User: What is the target, and where does the binder sit?

Target sequence: MLDLTNLQQITDGNRAMLNSLLSEFVRTTDSDLKDLANAVSSQQKDLITRLSHRIKGAASIVGASELAELTGELETKGKQAHPDDSSELLNKIIDCYNDVSKEIDLYK

Starting binder sequence: SGNPLAELKTAEERDRLAQRMADFLTRSRESLKARGEDTSFVEYLQVRNAEQTREAKAAAKARQ

Structure prediction before any mutation:
């Protein structure tokens, strides 16, 4: 779920400013998720960790707390010496992000 | 998708919102850093906010 309370306060009701921020979040996260999916498929632990960390930080800023939590879990998995298969968690992340992206589209 | 600051009618409104955004991004960056979280998105937004502020100021000047 997306909690826009903080961003709405900062932008002081300026919808164009809020939409601009959300559009940048979607643009960068679309790209990072594509790269994350490739990293999971290729079992590239360091890249999984870095991309999960990036998405987590961005999700925190826009108020997408479930997305931040799930990417935090994947970040932790990427740090393990012998991580379990990450595909299921990635699918949860993609599903969560799709919901967040849909909420953003409806808001705009 | 355009520059939201450019849509504001007065320099006062533009400066106010640009400064509110700049302050928020600075606080957010420090909060993320203190928690050990990635700051790259906020840093990108800081650069973008500065660029959009300059663009909006130039556009308003051209309309005078």
């Amino acid at each position: 779920m997306l909690d826009l309370t903080n961003l709405q306060q900062i932008t002081d009701g300026n919808r164009a400013m809020l939409n601009s921020l959300l559009s940048e979040f979607v643009r960068t996260t679309d790209s990072d998720l594509k790269d994350l999916a490739n990293a999971v498929s290729s079992q590239q632990k360091d890249l999984i960790t870095r991309l999960s960390h990036r998405i987590k930080g961005a999700a925190s800023i826009v108020g997408a707390s479930e997305l931040a939590e799930l990417t935090g879990e994947l970040e932790t998995k990427g740090k393990q010496a012998h991580p379990d298969d990450s595909s299921e968690l990635l699918n949860k992340i993609i599903d969560c992000y799709n919901d967040v992206s849909k909420e953003i589209d409806l808001y705009k | 998708s355009g520059n939201p600051l450019a849509e504001l009618k007065t320099a006062e409104e533009r400066d106010r919102l640009a400064q509110r955004m700049a302050d928020f991004l600075t606080r957010s960056r420090e909060s993320l850093k203190a928690r050990g979280e990635d700051t790259s998105f906020v840093e990108y937004l800081q650069v973008r906010n500065a660029e959009q502020t300059r663009e909006a100021k130039a556009a308003a000047k051209a309309r005078q």

Advisor: The target is an HPt domain-containing protein from Endozoicomonas, possibly just one domain of it. A 64-residue minibinder covers a mostly helical site, within target residues Asn6 to Thr28 and His53 to Val62. All structures and binding outcomes here are computed, and none has been measured.

User: The first trial puts serine in place of the binder's Asp38. Is predicted binding up, down or flat?

Advisor: Up. This loop residue keeps its backbone hydrogen bond and packing with the target's His53, while giving up contact with Arg54. A small, neutral side chain may suit the spot better. The mutation enters the parent sequence, the best design so far.

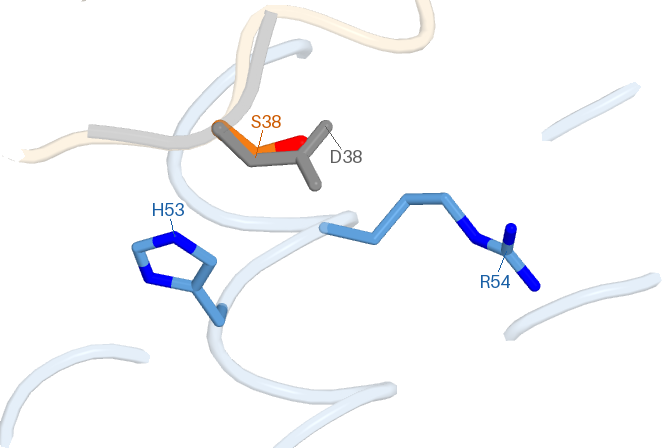
Serine in place of Asp38 near target His53 and Arg54, with the old side chain gray, the new one orange and target residues blue. The close-ups each come from a single predicted structure, whose polar contacts are dashed; the text counts only contacts that most of the models share.

User: True or false: aspartate in place of Leu17, with tyrosine in place of Phe41, is predicted to outperform the parent sequence.

Advisor: False, it would underperform. Leu17, in the first helix, rests on the target's Thr11, Asn14 and Met17; Phe41, in the second, on Glu24, Phe25, Ala58 and Ile61. The variant docks differently, with Asp17 grazing target Ile61 and Tyr41 against Met17. Both mutations add polarity, and either could be responsible.

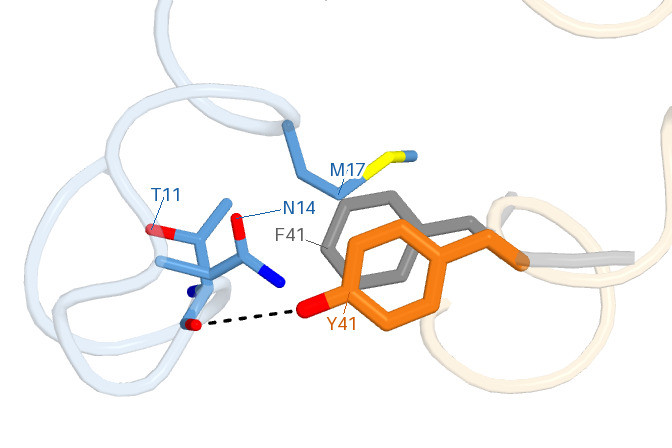
Tyrosine in place of Phe41, with the old binder overlaid on the new pose, and target Thr11, Asn14 and Met17.

User: Would glutamine in place of Ser38 be expected to raise or lower binding?

Advisor: Lower it sharply, most likely. Serine sits against the target's His53, whereas glutamine yields no reliable binding arrangement. The longer side chain may not fit there.

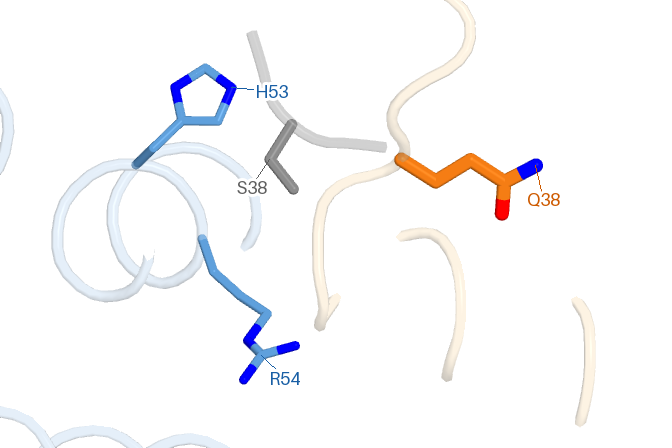
Glutamine in place of Ser38, overlaid on the earlier pose, near target His53 and Arg54.

User: Up, down or flat with asparagine in place of Arg16 and serine in place of Glu37?

Advisor: Far down, in the prediction. In the parent sequence, Arg16 forms a salt bridge with the target's Asp12, and the loop's Glu37 with Lys56. With both charges removed, the binder cannot be placed with confidence, though neither mutation can be singled out.

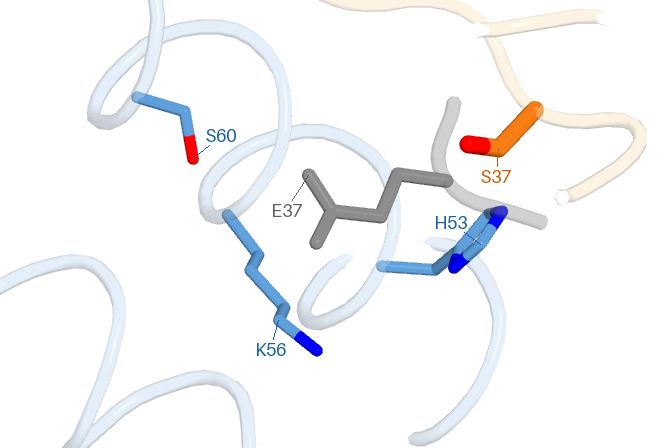
Serine in place of Glu37, overlaid on the earlier pose, near target His53, Lys56 and Ser60.

User: True or false: isoleucine in place of Val42 would beat the parent sequence in predicted binding.

Advisor: False, it would fall short. Either residue reaches the target's Ile61 from the second helix, but the binder's Phe24 now loses Ile61, and its Glu37 loses the bridge to Lys56. The extra bulk may nudge neighboring contacts apart.

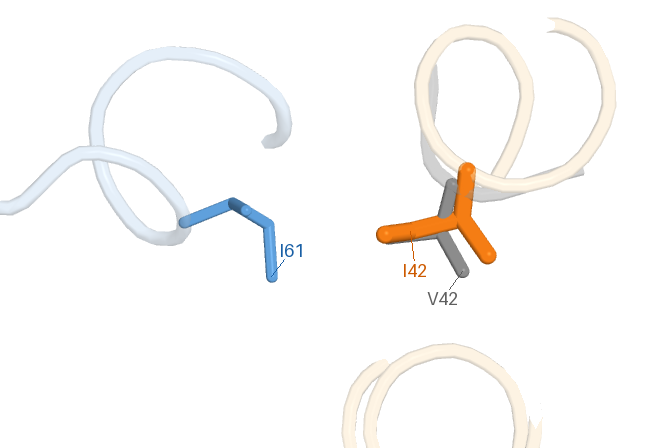
Isoleucine in place of Val42 beside target Ile61.

User: Should threonine in place of Ser38 raise or lower binding?

Advisor: It is predicted to lower it greatly. Serine's contact with target His53 gives way to an uncertain docking. Threonine keeps the hydroxyl and adds just a methyl group, suggesting that this loop tolerates branching poorly.

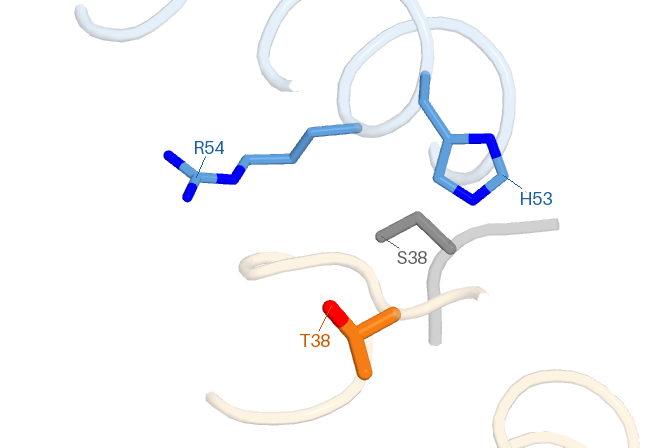
Threonine in place of Ser38 near target His53 and Arg54.

User: Tyrosine in place of both Ser38 and Phe41: up, down or flat?

Advisor: Steeply down, as modelled. The parent's contacts with target His53 and the patch around Phe25 are replaced by no dependable arrangement. A bulky residue at 38 could be enough to explain this, so the cost of Tyr41 itself is unknown.

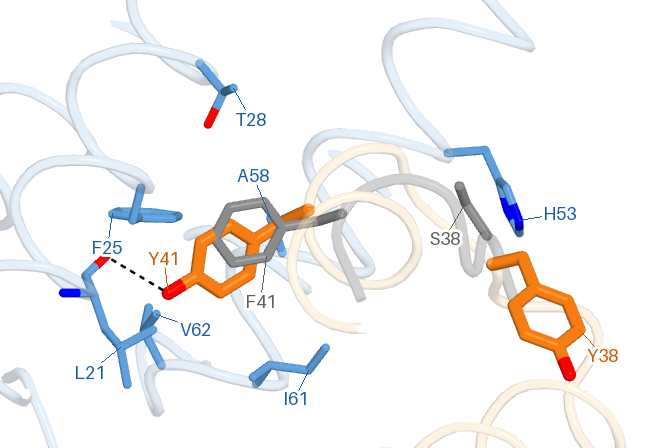
Tyrosines in place of Phe41 and Ser38, with target Leu21, Phe25, Thr28, His53, Ala58, Ile61 and Val62.

User: True or false: threonine in place of Pro4, with phenylalanine in place of Leu45, is expected to bind better than the parent sequence.

Advisor: False, it would do far worse. Pro4, near the binder's N-terminus, lies on the target's Ala16, Met17 and Ser20, while threonine makes no lasting contact. Phe45 keeps leucine's contact with target Leu21 and adds Ser20 and Glu24. The binder's Phe41 and Tyr44 also gain packing, but its Leu5 leaves target Met17 and its Arg48 loses a hydrogen bond to Ser20. The gains apparently cannot offset the losses.

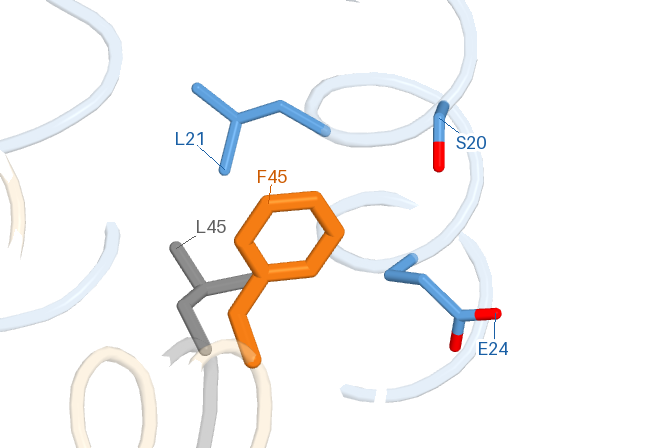
Phenylalanine in place of Leu45 near target Ser20, Leu21 and Glu24.

User: Would glutamine in place of Arg20 raise or lower predicted binding?

Advisor: Lower it, by a wide margin. From the first helix, arginine hydrogen-bonds to the target backbone at Gln9 and Ile10 and lies against Asp12. Glutamine retains only the Ile10 bond, although the binder's Met21 gains contact with Ile10. In this pose, arginine's reach and charge probably matter.

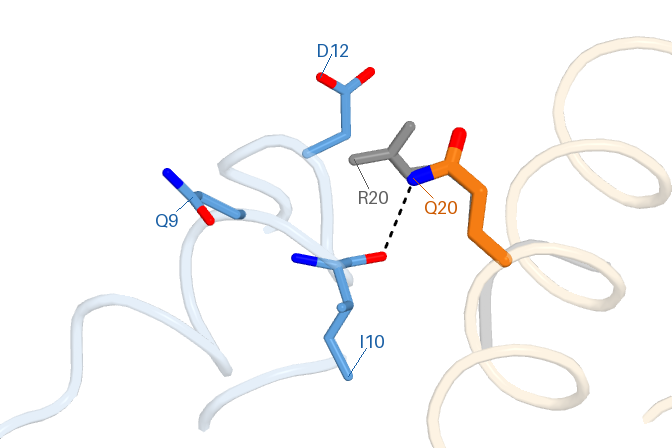
Glutamine in place of Arg20 near target Gln9, Ile10 and Asp12.

User: Is computed binding up, down or flat with alanine in place of Ser28?

Advisor: Down. Both versions of this first-helix residue only brush the target's Ile61, so the contacts do not explain the drop.

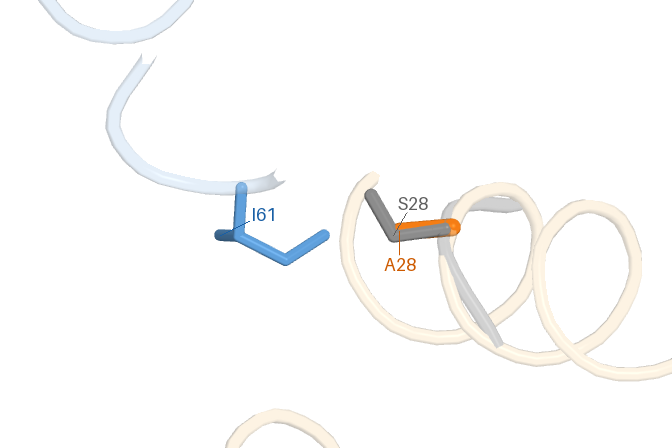
Alanine in place of Ser28 near target Ile61.

User: True or false: tyrosine in place of Leu17 is predicted to outperform the parent sequence.

Advisor: False, it would trail far behind. Tyrosine keeps the target's Met17 but loses Thr11 and Asn14. The binder's Leu5 also parts from Met17, and its Arg20 from Asp12. The ring may be too large for leucine's niche.

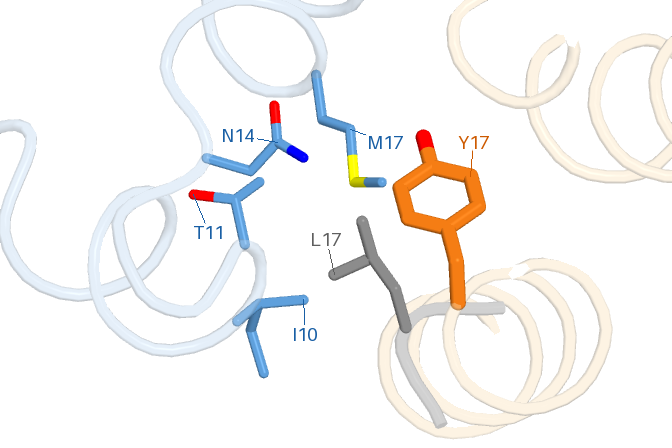
Tyrosine in place of Leu17 near target Ile10, Thr11, Asn14 and Met17.

User: Would glutamine in place of Glu37 be expected to raise or lower binding?

Advisor: Lower it, most likely. The salt bridge to target Lys56 goes, leaving glancing contact with His53, Lys56, Gly57 and Ser60. Since the size is similar, the missing charge is a plausible cause.

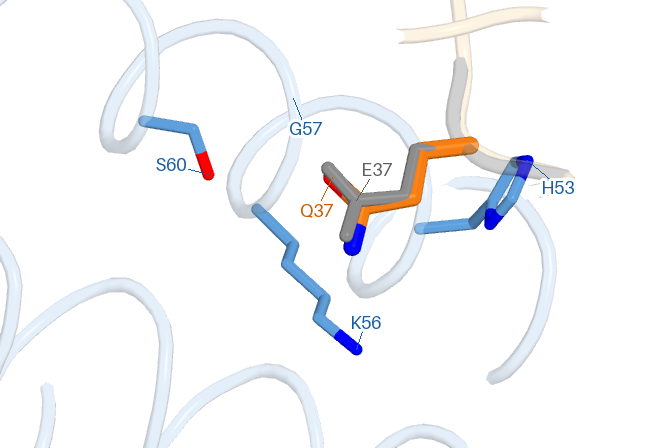
Glutamine in place of Glu37 near target His53, Lys56, Gly57 and Ser60.

User: Aspartate in place of Glu37, with alanine in place of Val42: up, down or flat?

Advisor: Predicted binding is well down. No trustworthy arrangement emerges. Shorter side chains might fail to reach the target's Lys56 and Ile61, the respective partners of the originals, but their effects cannot be separated.

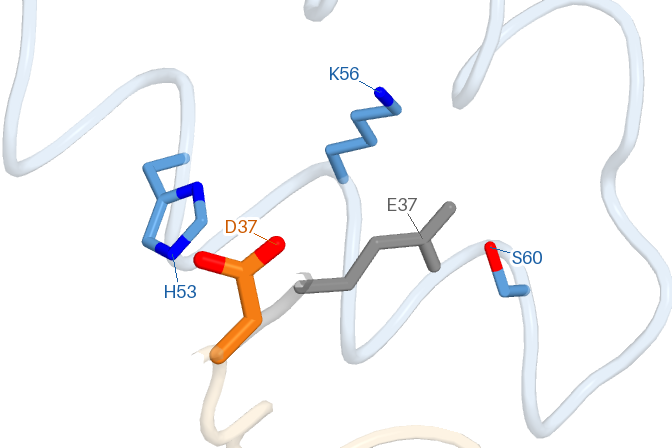
Aspartate in place of Glu37, overlaid on the earlier pose, near target His53, Lys56 and Ser60.

User: True or false: histidine in place of Tyr44 would surpass the parent sequence in modelled binding.

Advisor: True, it would. This second-helix position keeps its hydrogen bonds to the target's Glu24 and Arg27, though it stops packing against Glu24. The smaller polar ring may fit those charged neighbors better, but the contacts show no clear gain. The binder's Glu37 even loses its bridge to Lys56, so that bridge seems dispensable. His44 joins Ser38 in the parent sequence.

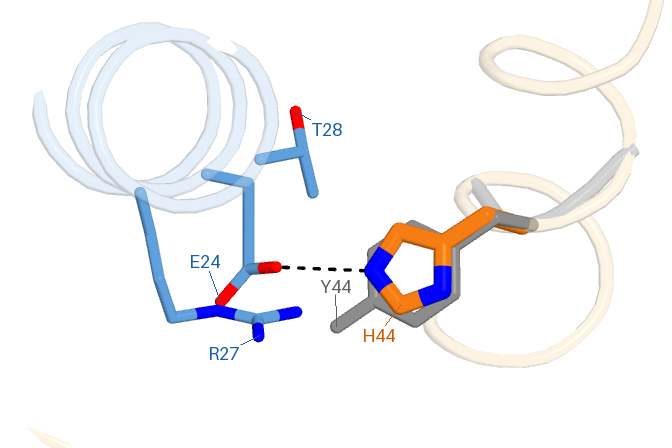
Histidine in place of Tyr44 near target Glu24, Arg27 and Thr28.

User: Would lysine in place of Leu17, with proline in place of Ser38, raise or lower binding?

Advisor: The expectation is much lower binding. The binder shifts: Lys17 leaves leucine's niche and skims target Asn6 and Ile61, Pro38 holds no consistent contact, and Pro4 comes off target Ala16, Met17 and Ser20. Either the new charge or proline's rigid backbone could be the cause.

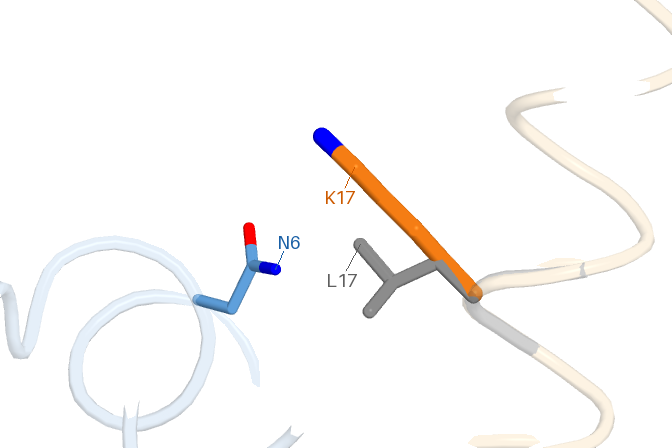
Lysine in place of Leu17, with the old binder overlaid on the new pose, and target Asn6.

User: Up, down or flat with valine in place of Arg20?

Advisor: About flat, by prediction. Arginine's hydrogen bonds to target Gln9 and Ile10 disappear, and the binder adopts another pose, with valine against Gly57 and Ile61. That nonpolar contact may compensate, but it says little about valine in the original pose. The parent sequence keeps Arg20.

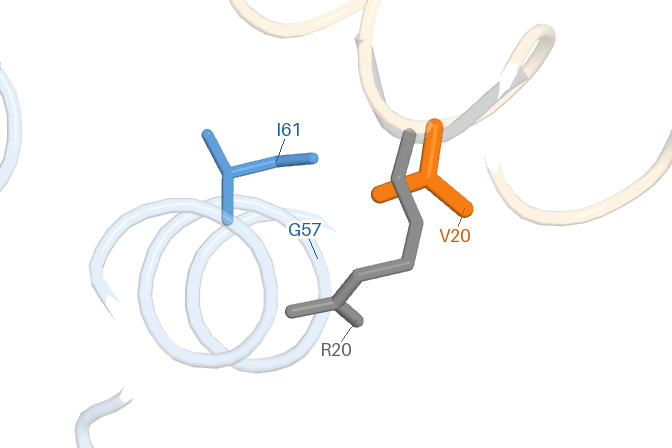
Valine in place of Arg20, with the old binder overlaid on the new pose, and target Gly57 and Ile61.

User: True or false: leucine in place of Met21, with arginine in place of Glu51, is predicted to outperform the parent sequence.

Advisor: True, it would come out ahead. Like methionine, the binder's new leucine rests on the target's Met17 and Leu21. Position 51 has no persistent target contact either way. The binder's His44 gains packing on target Glu24, while its Phe24 loses Ile61. A less flexible hydrophobic side chain or the altered charge might help; neither is isolated. Both mutations are carried forward.

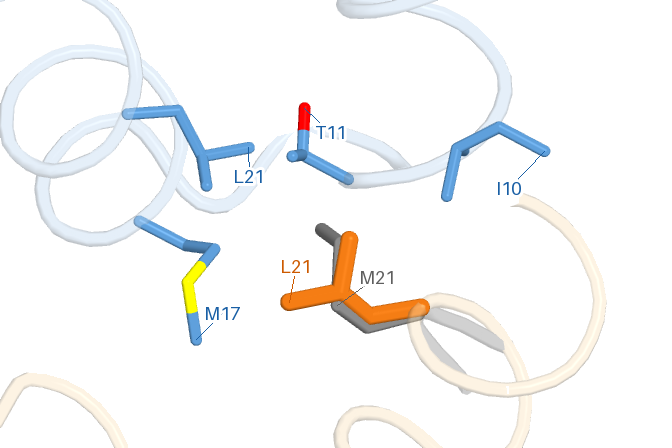
Leucine in place of Met21 near target Ile10, Thr11, Met17 and Leu21.

User: Would phenylalanine in place of Leu17 be expected to raise or lower binding?

Advisor: Lower it substantially, most likely. The ring keeps the target's Thr11, Asn14 and Met17 and adds Asp12, and the binder's Phe24 gains Asn6. Yet the binder's Arg20 loses contact with Asp12, and its Leu21 with Met17. As with tyrosine, the bulk seems to displace neighbors.

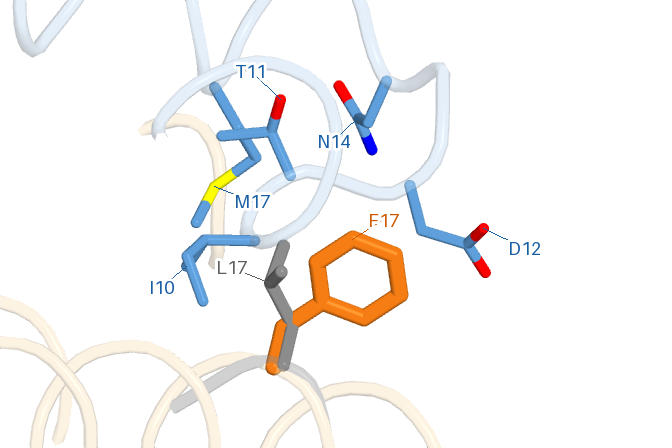
Phenylalanine in place of Leu17 near target Ile10, Thr11, Asp12, Asn14 and Met17.

User: Is predicted binding up, down or flat with glutamine in place of Leu17?

Advisor: Down. The binder docks another way, and glutamine leaves target Thr11, Asn14 and Met17 to graze Ser60 and Ile61. Every variant with a polar, nonaromatic residue here changes pose, suggesting that leucine's hydrophobic contact helps position the binder.

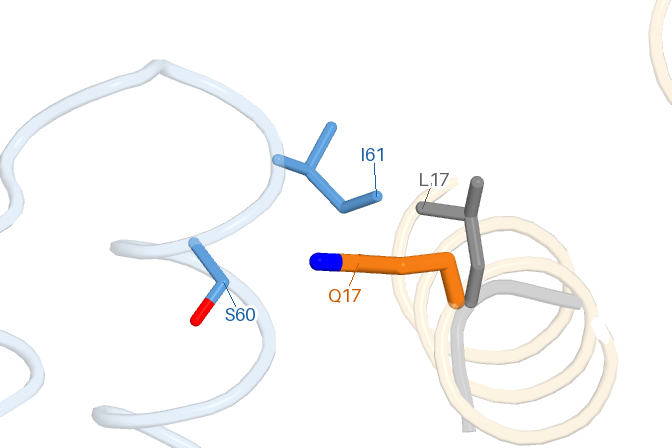
Glutamine in place of Leu17, with the old binder overlaid on the new pose, and target Ser60 and Ile61.

User: Which design is best overall?

Advisor: The one carrying Leu21, Ser38, His44 and Arg51. It has a confidently modelled interface and is predicted to bind far better than the start.

Final binder sequence: SGNPLAELKTAEERDRLAQRLADFLTRSRESLKARGESTSFVEHLQVRNARQTREAKAAAKARQ

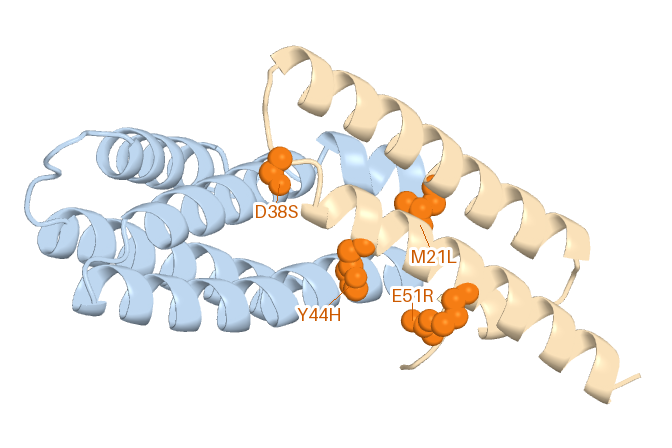
The final complex, with the target pale blue, the binder pale orange and side chains that differ from the start as orange spheres.

User: What does this target want from a binder?

Advisor: The predictions favor a hydrophobic center with closely fitted side chains. The binder's Leu17, Leu21, Pro4 and Leu5 gather around target Met17, and its Leu21 and Leu45 meet target Leu21. Its Phe24 covers target Leu7 and Ile10, while Leu32, Phe41 and Val42 meet Ile61.

Around that center, they favor polar partners: the binder's Arg16 and Arg20 near target Asp12 and the adjoining backbone, His44 and Arg48 at target Glu24, and a small serine at 38 against target His53. They also prefer the binder's Ser28 to alanine and Glu37 to glutamine, though the final design lacks the bridge to target Lys56.

They disfavor aromatic or polar replacements for the binder's Leu17, longer or branched residues at 38, glutamine at 20 and isoleucine at 42. Added bulk deserves caution, since a new contact can cost a neighbor its own.